Nanobody mutants against RimM

The target is RimM, a ribosome maturation factor from Rikenellaceae, and the sequence shown may be just one domain of it. The site combines short helices, strands and loops, with acidic side chains bordering a hydrophobic patch. All structures and binding outcomes here are computational predictions, and none has been measured.

Target: MNTLETVGKVSKPFGREGELIINLYDTFPEEFDKREPLFASIDALAVPLFIEKFERRGHSSALVTFADFDTQERAAELVGLELSLRTDDEEADDDIVYLEDLVGFRATFDGHPLRGEITDYIDSEQNPLFAITAEGREILVPAAEEMISALDIDAREITFVLPEGLLDLYL

Starting nanobody: QVQLVESGGGLVQAGGSLRLSCAASGIPVINYILAWYRQDPGKQRALVARINMRGITNYDDSVKGRFTISRDNAKNTVHLQMNSLKPEDTAVYYCNAYNALFGTDYWGQGTQVTVSS

Here is the predicted structure of the unmutated complex.
């Protein structure tokens, strides 16, 4: 059974030949097979959109032309739609973890009895942060690999290792 | 500093077995998807076996039933048990650790496996 996973969104028109700027979500694969269609929900149907031209523009953006939507007027019909990829590989789905999906996880801290919950993910290119609510206070922790000592996706639990004394500044 | 160190490669006759080991330092492997890749001369590295953070495994079709990947989070290691080896299994094998949250990859130096007829 095939599964559709949302990987991006059509942001805006570009150029005169039906080009579109697409915002790429973190779910968008780094090595993408352009012969595979992207899917959009149109009138509650998953409609395949076949790629004629695809040019990745940095980490989170691409310039795309779709077959049958290759005029400015036709392409504009797609603006605002979310795009999905079909996958047959359940392991690939299990391997995908998003920082924003950690909202709601129980937070523990190495060497400290404090317990909390991630209540928000603050998405900043320069300084991404988790907001953790613990004992009625909000603690901001960098969303960085070195701050995490353990992640248990099934238990919905994450353990942070923070610089000595940092928690004391919040408590 | 992150380091992955493979061991257990070598020369073995067809039909034999080898057990590859990879010891990680500088990262807790529990947070990583762990894998073994192989590289033939002039080719890109190809996935042989992968084990995710939940212990779910994936294998290249050519090694299914013969190879088994396993992880030991307490010892910070990953292993590849290679049974029923064939000459076509000859390659350099690399240990890989991938952090799915941050997209970071770490690689070992590689270990040679040579399977003689």
């Amino acid at each position: 059974m095939n599964t559709l996973e949302t990987v991006g969104k059509v942001s805006k028109p570009f150029g005169r030949e039906g080009e579109l700027i697409i915002n790429l979500y973190d779910t968008f694969p780094e090595e993408f097979d352009k012969r595979e269609p992207l899917f959009a929900s149109i009138d509650a149907l998953a409609v395949p959109l076949f790629i004629e031209k695809f040019e990745r523009r940095g980490h989170s953006s691409a310039l795309v032309t779709f077959a049958d939507f290759d005029t400015q007027e036709r392409a504009a019909e797609l603006v605002g739609l979310e795009l999905s990829l079909r996958t047959d590989d359940e392991e690939a789905d299990d391997d995908i973890v998003y920082l924003e999906d950690l909202v709601g996880f129980r937070a523990t801290f190495d060497g400290h009895p404090l317990r909390g919950e991630i209540t928000d993910y603050i998405d900043s290119e320069q300084n991404p942060l988790f907001a953790i609510t613990a004992e009625g206070r909000e603690i901001l922790v960098p969303a960085a690999e070195e701050m995490i000592s353990a992640l248990d996706i099934d238990a919905r639990e994450i353990t942070f290792v923070l610089p000595e004394g940092l928690l004391d500044l919040y408590l | 500093q992150v380091q992955l160190v493979e061991s257990g490669g070598g020369l073995v006759q067809a039909g034999g077995s080898l057990r590859l080991s990879c010891a990680a330092s500088g990262i807790p492997v529990i947070n990583y998807i762990l894998a073994w890749y192989r590289q033939d001369p002039g080719k890109q590295r190809a996935l042989v076996a992968r084990i995710n953070m939940r212990g779910i495994t994936n294998y290249d079709d050519s090694v299914k039933g013969r190879f088994t990947i396993s992880r030991d989070n307490a010892k910070n290691t990953v292993h590849l048990q290679m049974n029923s080896l064939k000459p076509e299994d000859t390659a350099v094998y690399y240990c890989n650790a991938y952090n799915a949250l941050f997209g970071t990859d770490y690689w070992g130096q590689g270990t040679q496996v040579t399977v003689s007829s």

Both chains are numbered sequentially, with no antibody numbering scheme. Mutations are always in the nanobody, and each mutant is made from, and compared with, the best design so far.

We begin with Asn31→Asp/Arg50→Thr. In CDR1, Asn31 hydrogen-bonds to the target backbone at Ile148, Ser149 and Leu151, while Arg50 in CDR2 forms a salt bridge with target Asp95. The result is a large predicted loss, with no reliable pose. Aspartate lacks asparagine's side-chain donor and threonine cannot form the salt bridge, so either could be responsible.

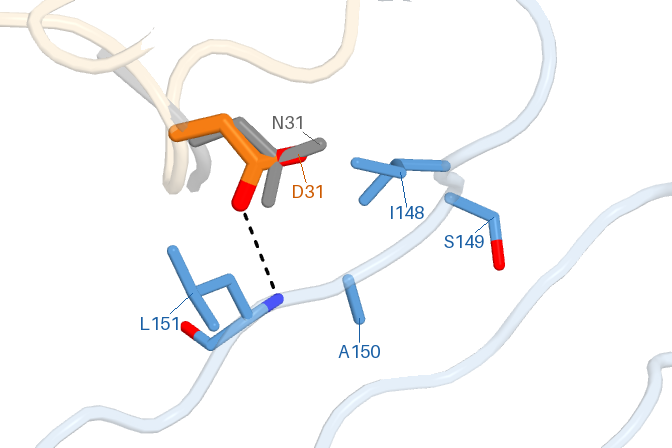
Asn31→Asp beside target Ile148 to Leu151, with the old side chain gray, the new one orange and target residues blue. These views use one predicted model apiece and draw its polar contacts as dashes; the text counts only contacts that most of the models share.

In Ile33→Leu/Arg50→Thr, both original residues meet target Asp95, Ile33 of CDR1 by packing and Arg50 by charge. Predicted binding is greatly reduced, and the complex cannot be modelled with confidence. Suspicion falls on the recurring threonine, though leucine may contribute.

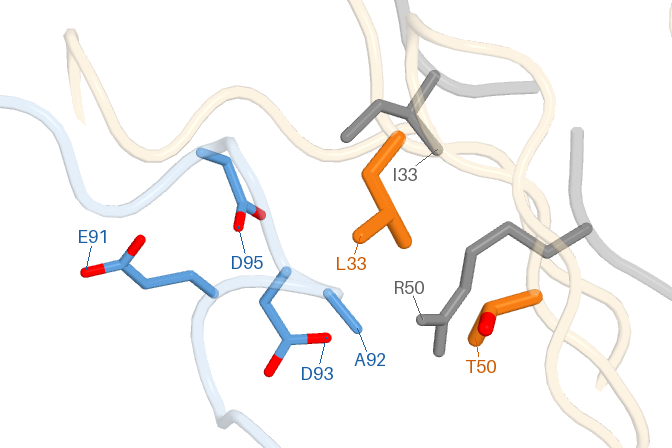
Ile33→Leu/Arg50→Thr with target Glu91, Asp93 and Asp95.

Asn58→Ser/Phe102→Arg changes a CDR2 residue that only grazes target Asp89 and a CDR3 ring nestled among target Leu99, Ala143, Ala144, Glu145 and Ile148. The pair is expected to reduce affinity sharply, and no convincing pose emerges. A charge in that largely hydrophobic pocket is the likelier cause.

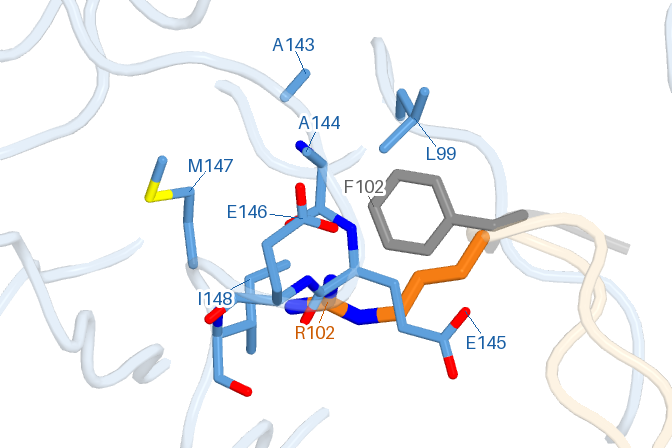
Phe102→Arg, overlaid on the earlier pose, with target Leu99 and Ala143 to Ile148.

Tyr32→Ala/Asn99→Arg alters two neighbours of target Glu145: Tyr32 in CDR1 hydrogen-bonds to it, and Asn99 in CDR3 rests against it. This is a predicted loss, with the binding mode left uncertain. Arginine might seem a natural partner for glutamate, but it may fit poorly or fail to make up for the missing tyrosine.

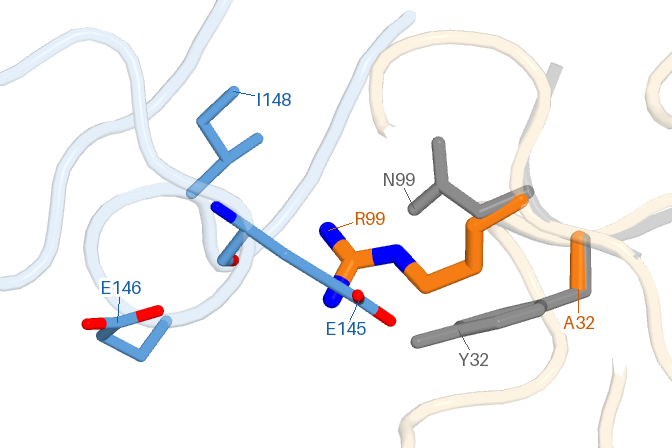
Tyr32→Ala/Asn99→Arg, overlaid on the earlier pose, with target Glu145, Glu146 and Ile148.

Arg54→Tyr/Phe102→Ile replaces a CDR2 arginine that pairs with target Asp94 and Asp154, along with the ring in the pocket. Predicted binding falls steeply, and no dependable pose remains. Lost charge pairing and a less well filled pocket are both plausible explanations.

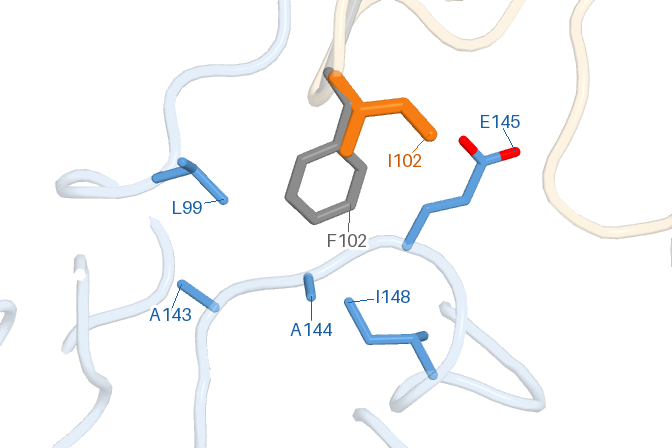
Phe102→Ile, overlaid on the earlier pose, with target Leu99, Ala143 to Glu145 and Ile148.

Arg50→Ser changes only the residue that forms a salt bridge with target Asp95. A large predicted loss follows, again without a trustworthy pose. This isolates position 50 and suggests that the acidic stretch needs a long, positive partner, which would also explain both threonine mutants.

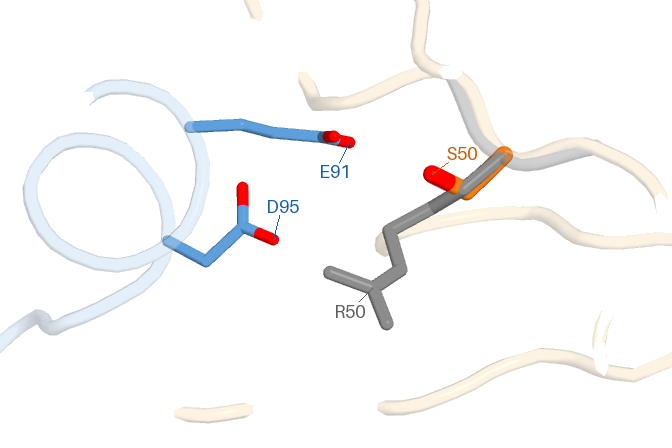
Arg50→Ser, overlaid on the earlier pose, with target Glu91 and Asp95.

Thr104→Ser/Asp105→Asn lies in CDR3, where Thr104 hydrogen-bonds to target Glu145 and Asp105 has no consistent partner. Predicted binding is improved, and both mutations are carried forward. The pose shifts, Ser104 keeps the hydrogen bond, and Asn105 has no steady contact in this model. Shedding a negative charge may help against an acidic target, but the two effects cannot be separated.

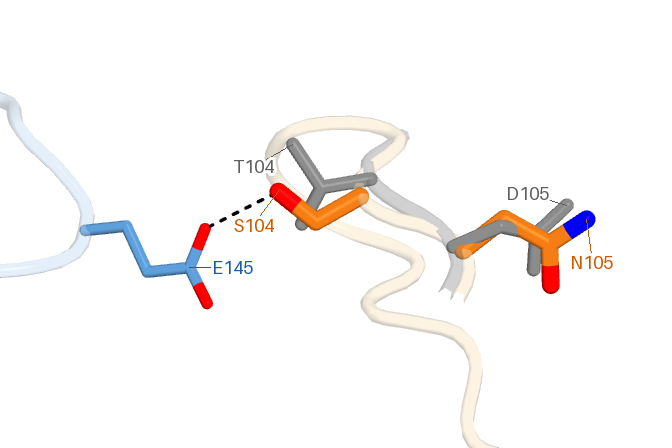
Thr104→Ser/Asp105→Asn with target Glu145.

Ala100→Arg/Gly103→Arg is also in CDR3. Ala100 brushes target Asp95 and Val97, while Gly103 makes no regular contact. The pair is expected to reduce affinity. In a shifted pose, Arg100 hydrogen-bonds to the backbone of target Asp95 and lies against Val97, and Arg103 skims target Val97 and Tyr98. Neither gains a salt bridge, so the added bulk may disturb the loop for little return.

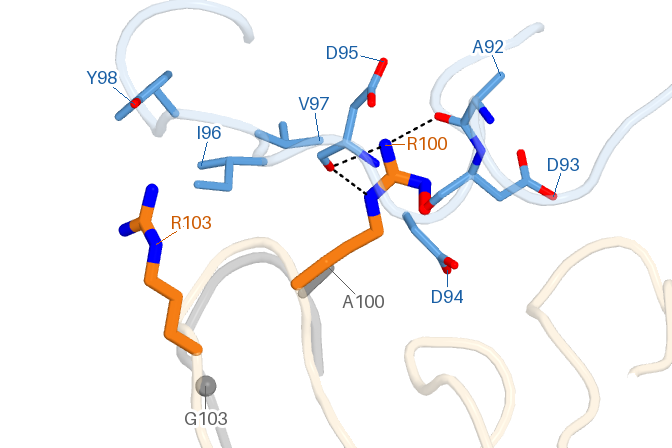
Ala100→Arg/Gly103→Arg with target Ala92 to Tyr98.

Gly55→Asn changes a CDR2 residue with no lasting target contact. It gives a predicted gain and joins the best design so far. Asn55 finds no steady partner either, so the contacts do not explain the result.

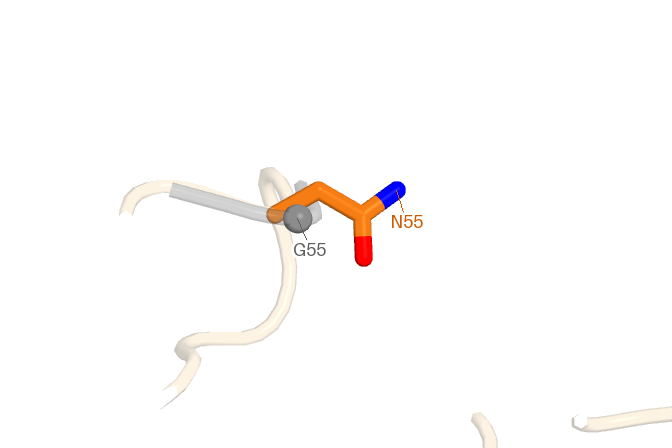
Gly55→Asn, with the old binder overlaid on the new pose and no target residue close enough to draw.

Met53→Leu replaces a CDR2 side chain lying against target Leu151 and Ile153. Predicted binding is reduced. Leucine makes only glancing contact with target Val97, Leu151 and Ile153, suggesting that methionine's longer, unbranched chain fits this surface better.

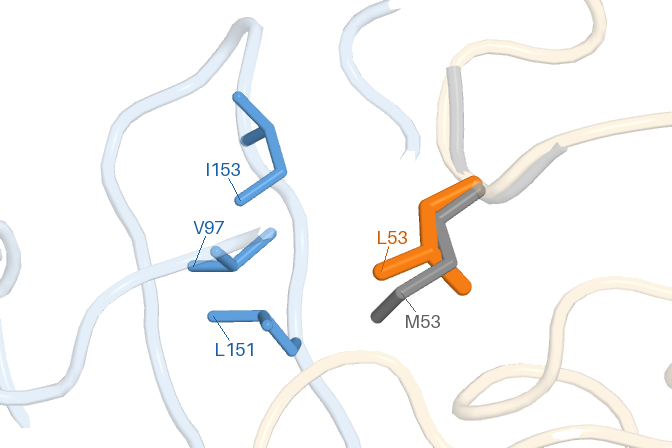
Met53→Leu, with the old binder overlaid on the new pose, beside target Val97, Leu151 and Ile153.

Pro28→Arg/Met53→Leu combines that substitution with one in CDR1, where Pro28 lightly touches target Ile148 and Ser149. Here the predicted loss is large. The pose moves, leaving Arg28 against target Ser149 and Leu53 against Ile153 without Leu151, while nanobody Leu101 loses target Tyr98. Since leucine alone costs less, replacing the rigid proline probably adds to the damage.

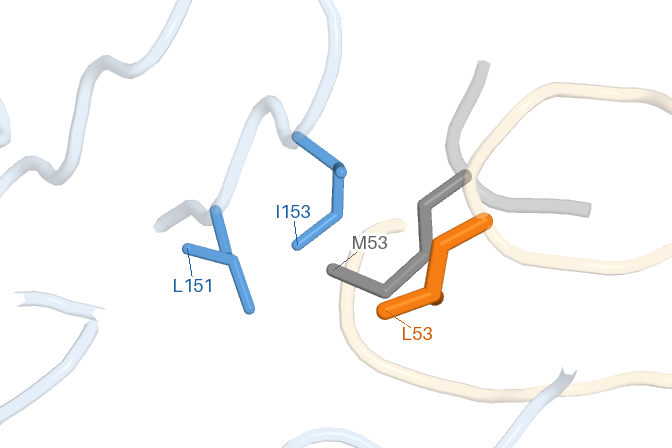
Met53→Leu with target Leu151 and Ile153.

Ile30→Gly removes a CDR1 side chain that rests on target Ala150. Predicted binding is essentially unchanged, and the mutation is not kept. The pose adjusts and glycine just grazes target Leu151, so the isoleucine contact appears dispensable.

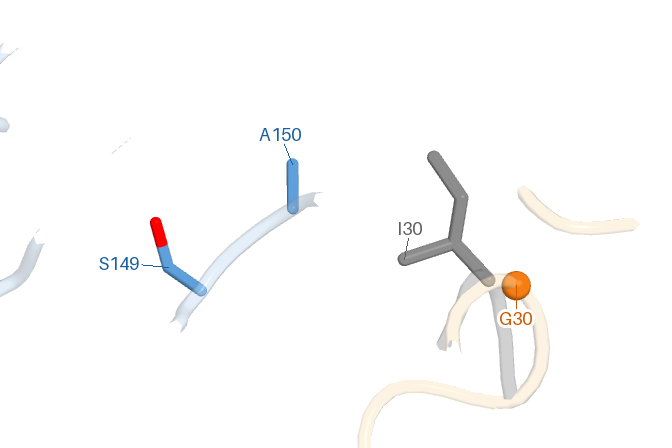
Ile30→Gly with target Ser149 and Ala150.

Phe102→Leu changes only the occupant of the pocket between target Leu99 and Ile148. It is expected to reduce affinity greatly, and no credible pose is found. Together with the arginine and isoleucine mutants, this suggests that the pocket needs the size and flat shape of the ring, beyond simple hydrophobicity.

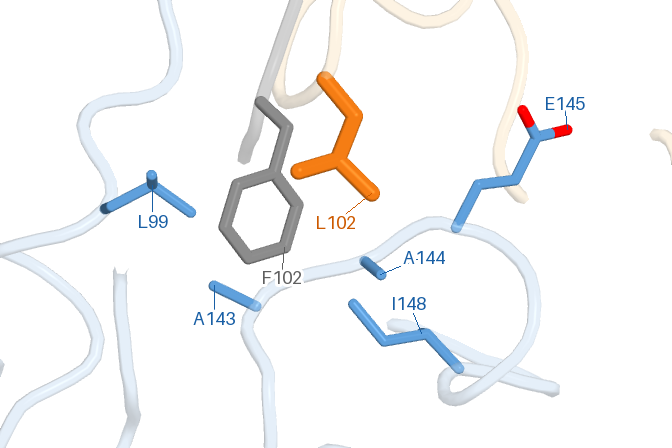
Phe102→Leu with target Leu99, Ala143 to Glu145 and Ile148.

Met53→Ile/Arg54→Glu alters adjacent CDR2 residues. Met53 contacts target Leu151 and Ile153, while Arg54 now lies along Ile153 and forms a salt bridge with Asp154. The outcome is a predicted loss. Ile53 retains only target Leu151, and Glu54 keeps Ile153 but sits near Asp154, where repulsion is likely. The shifted pose gains contacts along target Asp95 to Val97 and loses others at Tyr98 and Ala150.

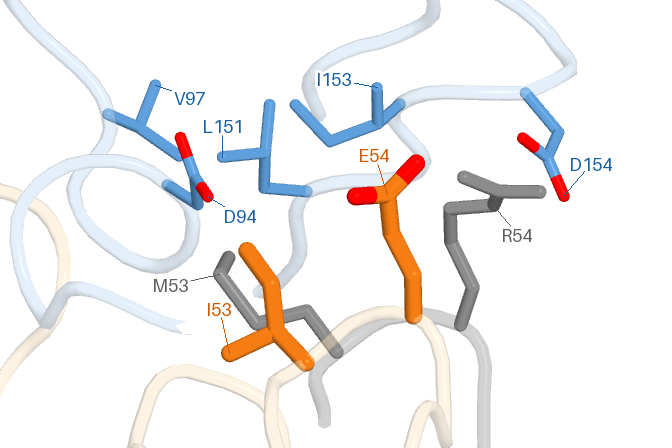
Met53→Ile/Arg54→Glu with target Asp94, Val97, Leu151, Ile153 and Asp154.

In Tyr98→Asn/Tyr106→His, both nanobody tyrosines belong to CDR3, the first leaning on target Lys34 and Arg35, the second just reaching target Glu52. Predicted binding drops. Neither replacement holds a contact, the pose shifts, and nanobody Leu101 parts from the target's own Tyr98. The smaller side chains probably leave this flank less well supported.

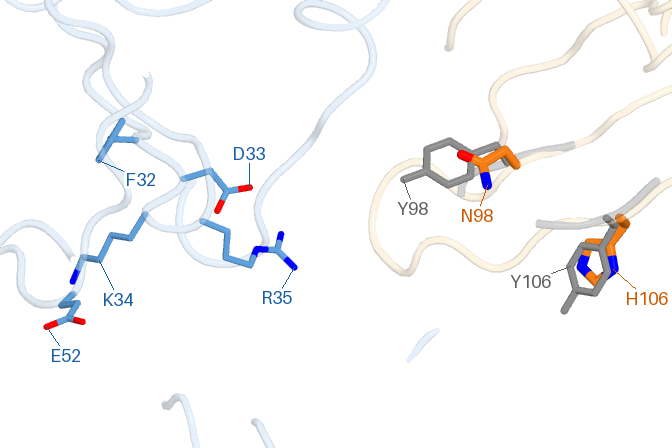
Tyr98→Asn/Tyr106→His with target Phe32 to Arg35 and Glu52.

Arg54→His/Ala100→Phe changes the salt-bridge partner of target Asp154 and the small residue against target Val97. Predicted binding is much reduced. His54 hydrogen-bonds to target Asp154 and touches Asp94 and Ile153, while Phe100 lies against target Asp95 and Val97. However, the pose shifts, and nanobody Met53 and Leu101 both lose target Leu151. The new contacts seem a poor exchange for that packing and the salt bridge.

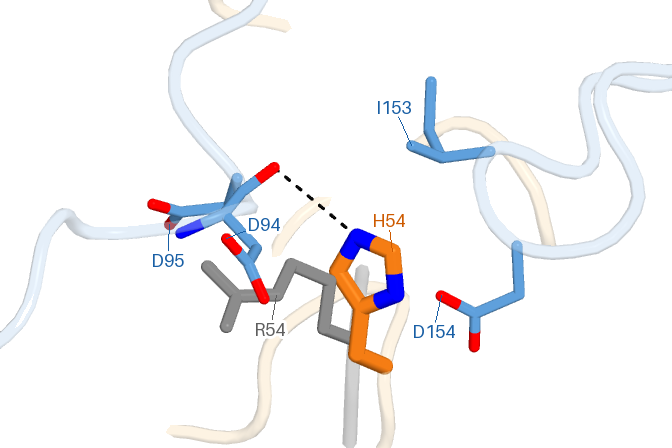
Arg54→His, with the old binder overlaid on the new pose, beside target Asp94, Asp95, Ile153 and Asp154.

Asn58→Lys/Ala100→Pro involves Asn58, now without a regular target contact, and Ala100, which rests on target Val97. The pair is expected to enhance affinity, and both mutations are kept. Pro100 preserves the Val97 contact, while Lys58 has no steady partner. Proline may stiffen CDR3 and lysine may complement the target's negative charge, but neither is tested alone.

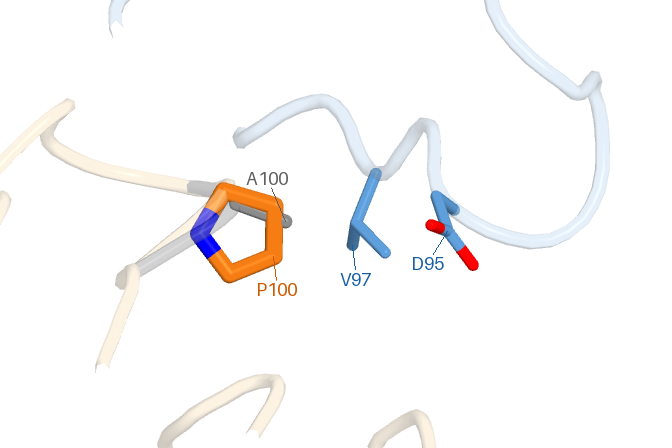
Ala100→Pro with target Asp95 and Val97.

That mutant is the best design overall, carrying Gly55→Asn/Asn58→Lys/Ala100→Pro/Thr104→Ser/Asp105→Asn, with a large predicted gain over the start and a confidently modelled interface.

Final nanobody: QVQLVESGGGLVQAGGSLRLSCAASGIPVINYILAWYRQDPGKQRALVARINMRNITKYDDSVKGRFTISRDNAKNTVHLQMNSLKPEDTAVYYCNAYNPLFGSNYWGQGTQVTVSS

In this model, nanobody Asn105 hydrogen-bonds to the target backbone at Lys34 and Ile51. The framework also takes part, with Arg45 pairing with target Asp68 and Trp107 lying against target Phe50.

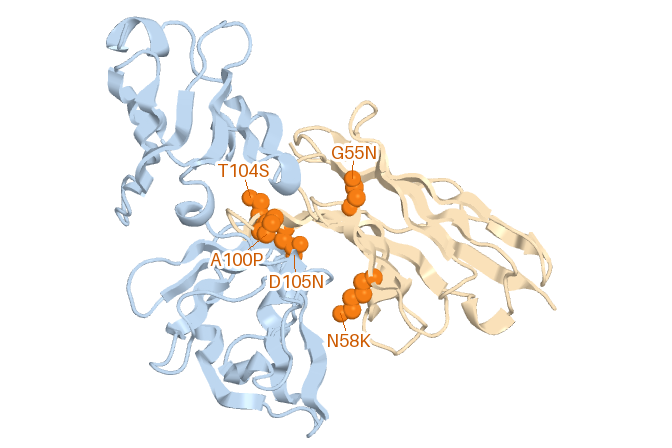
The final complex, with the target pale blue, the nanobody pale orange and side chains that differ from the start as orange spheres.

For this target, the predictions most clearly favor three nanobody side chains: Arg50 against target Asp94 and Asp95, the Phe102 ring in the pocket between target Leu99 and Ile148, and flexible Met53 on target Leu151 and Ile153. Nanobody Leu101, never mutated, extends that hydrophobic contact.

Paired mutations give less direct support for a positive residue at nanobody position 54 facing target Asp154, an amide at 31 for the target backbone, hydrogen-bond donors at 32 and 104 around target Glu145, and an aromatic at 98 against target Lys34 and Arg35. Position 100 seems to suit a compact residue, while 30 tolerates losing its side chain. The predictions also favor Asn55, for no evident reason, and the pairs bringing Lys58 and Asn105. They argue against shortening Arg50, aliphatic substitutes for Phe102, branching at 53, bulk at 100 and an acid facing target Asp154.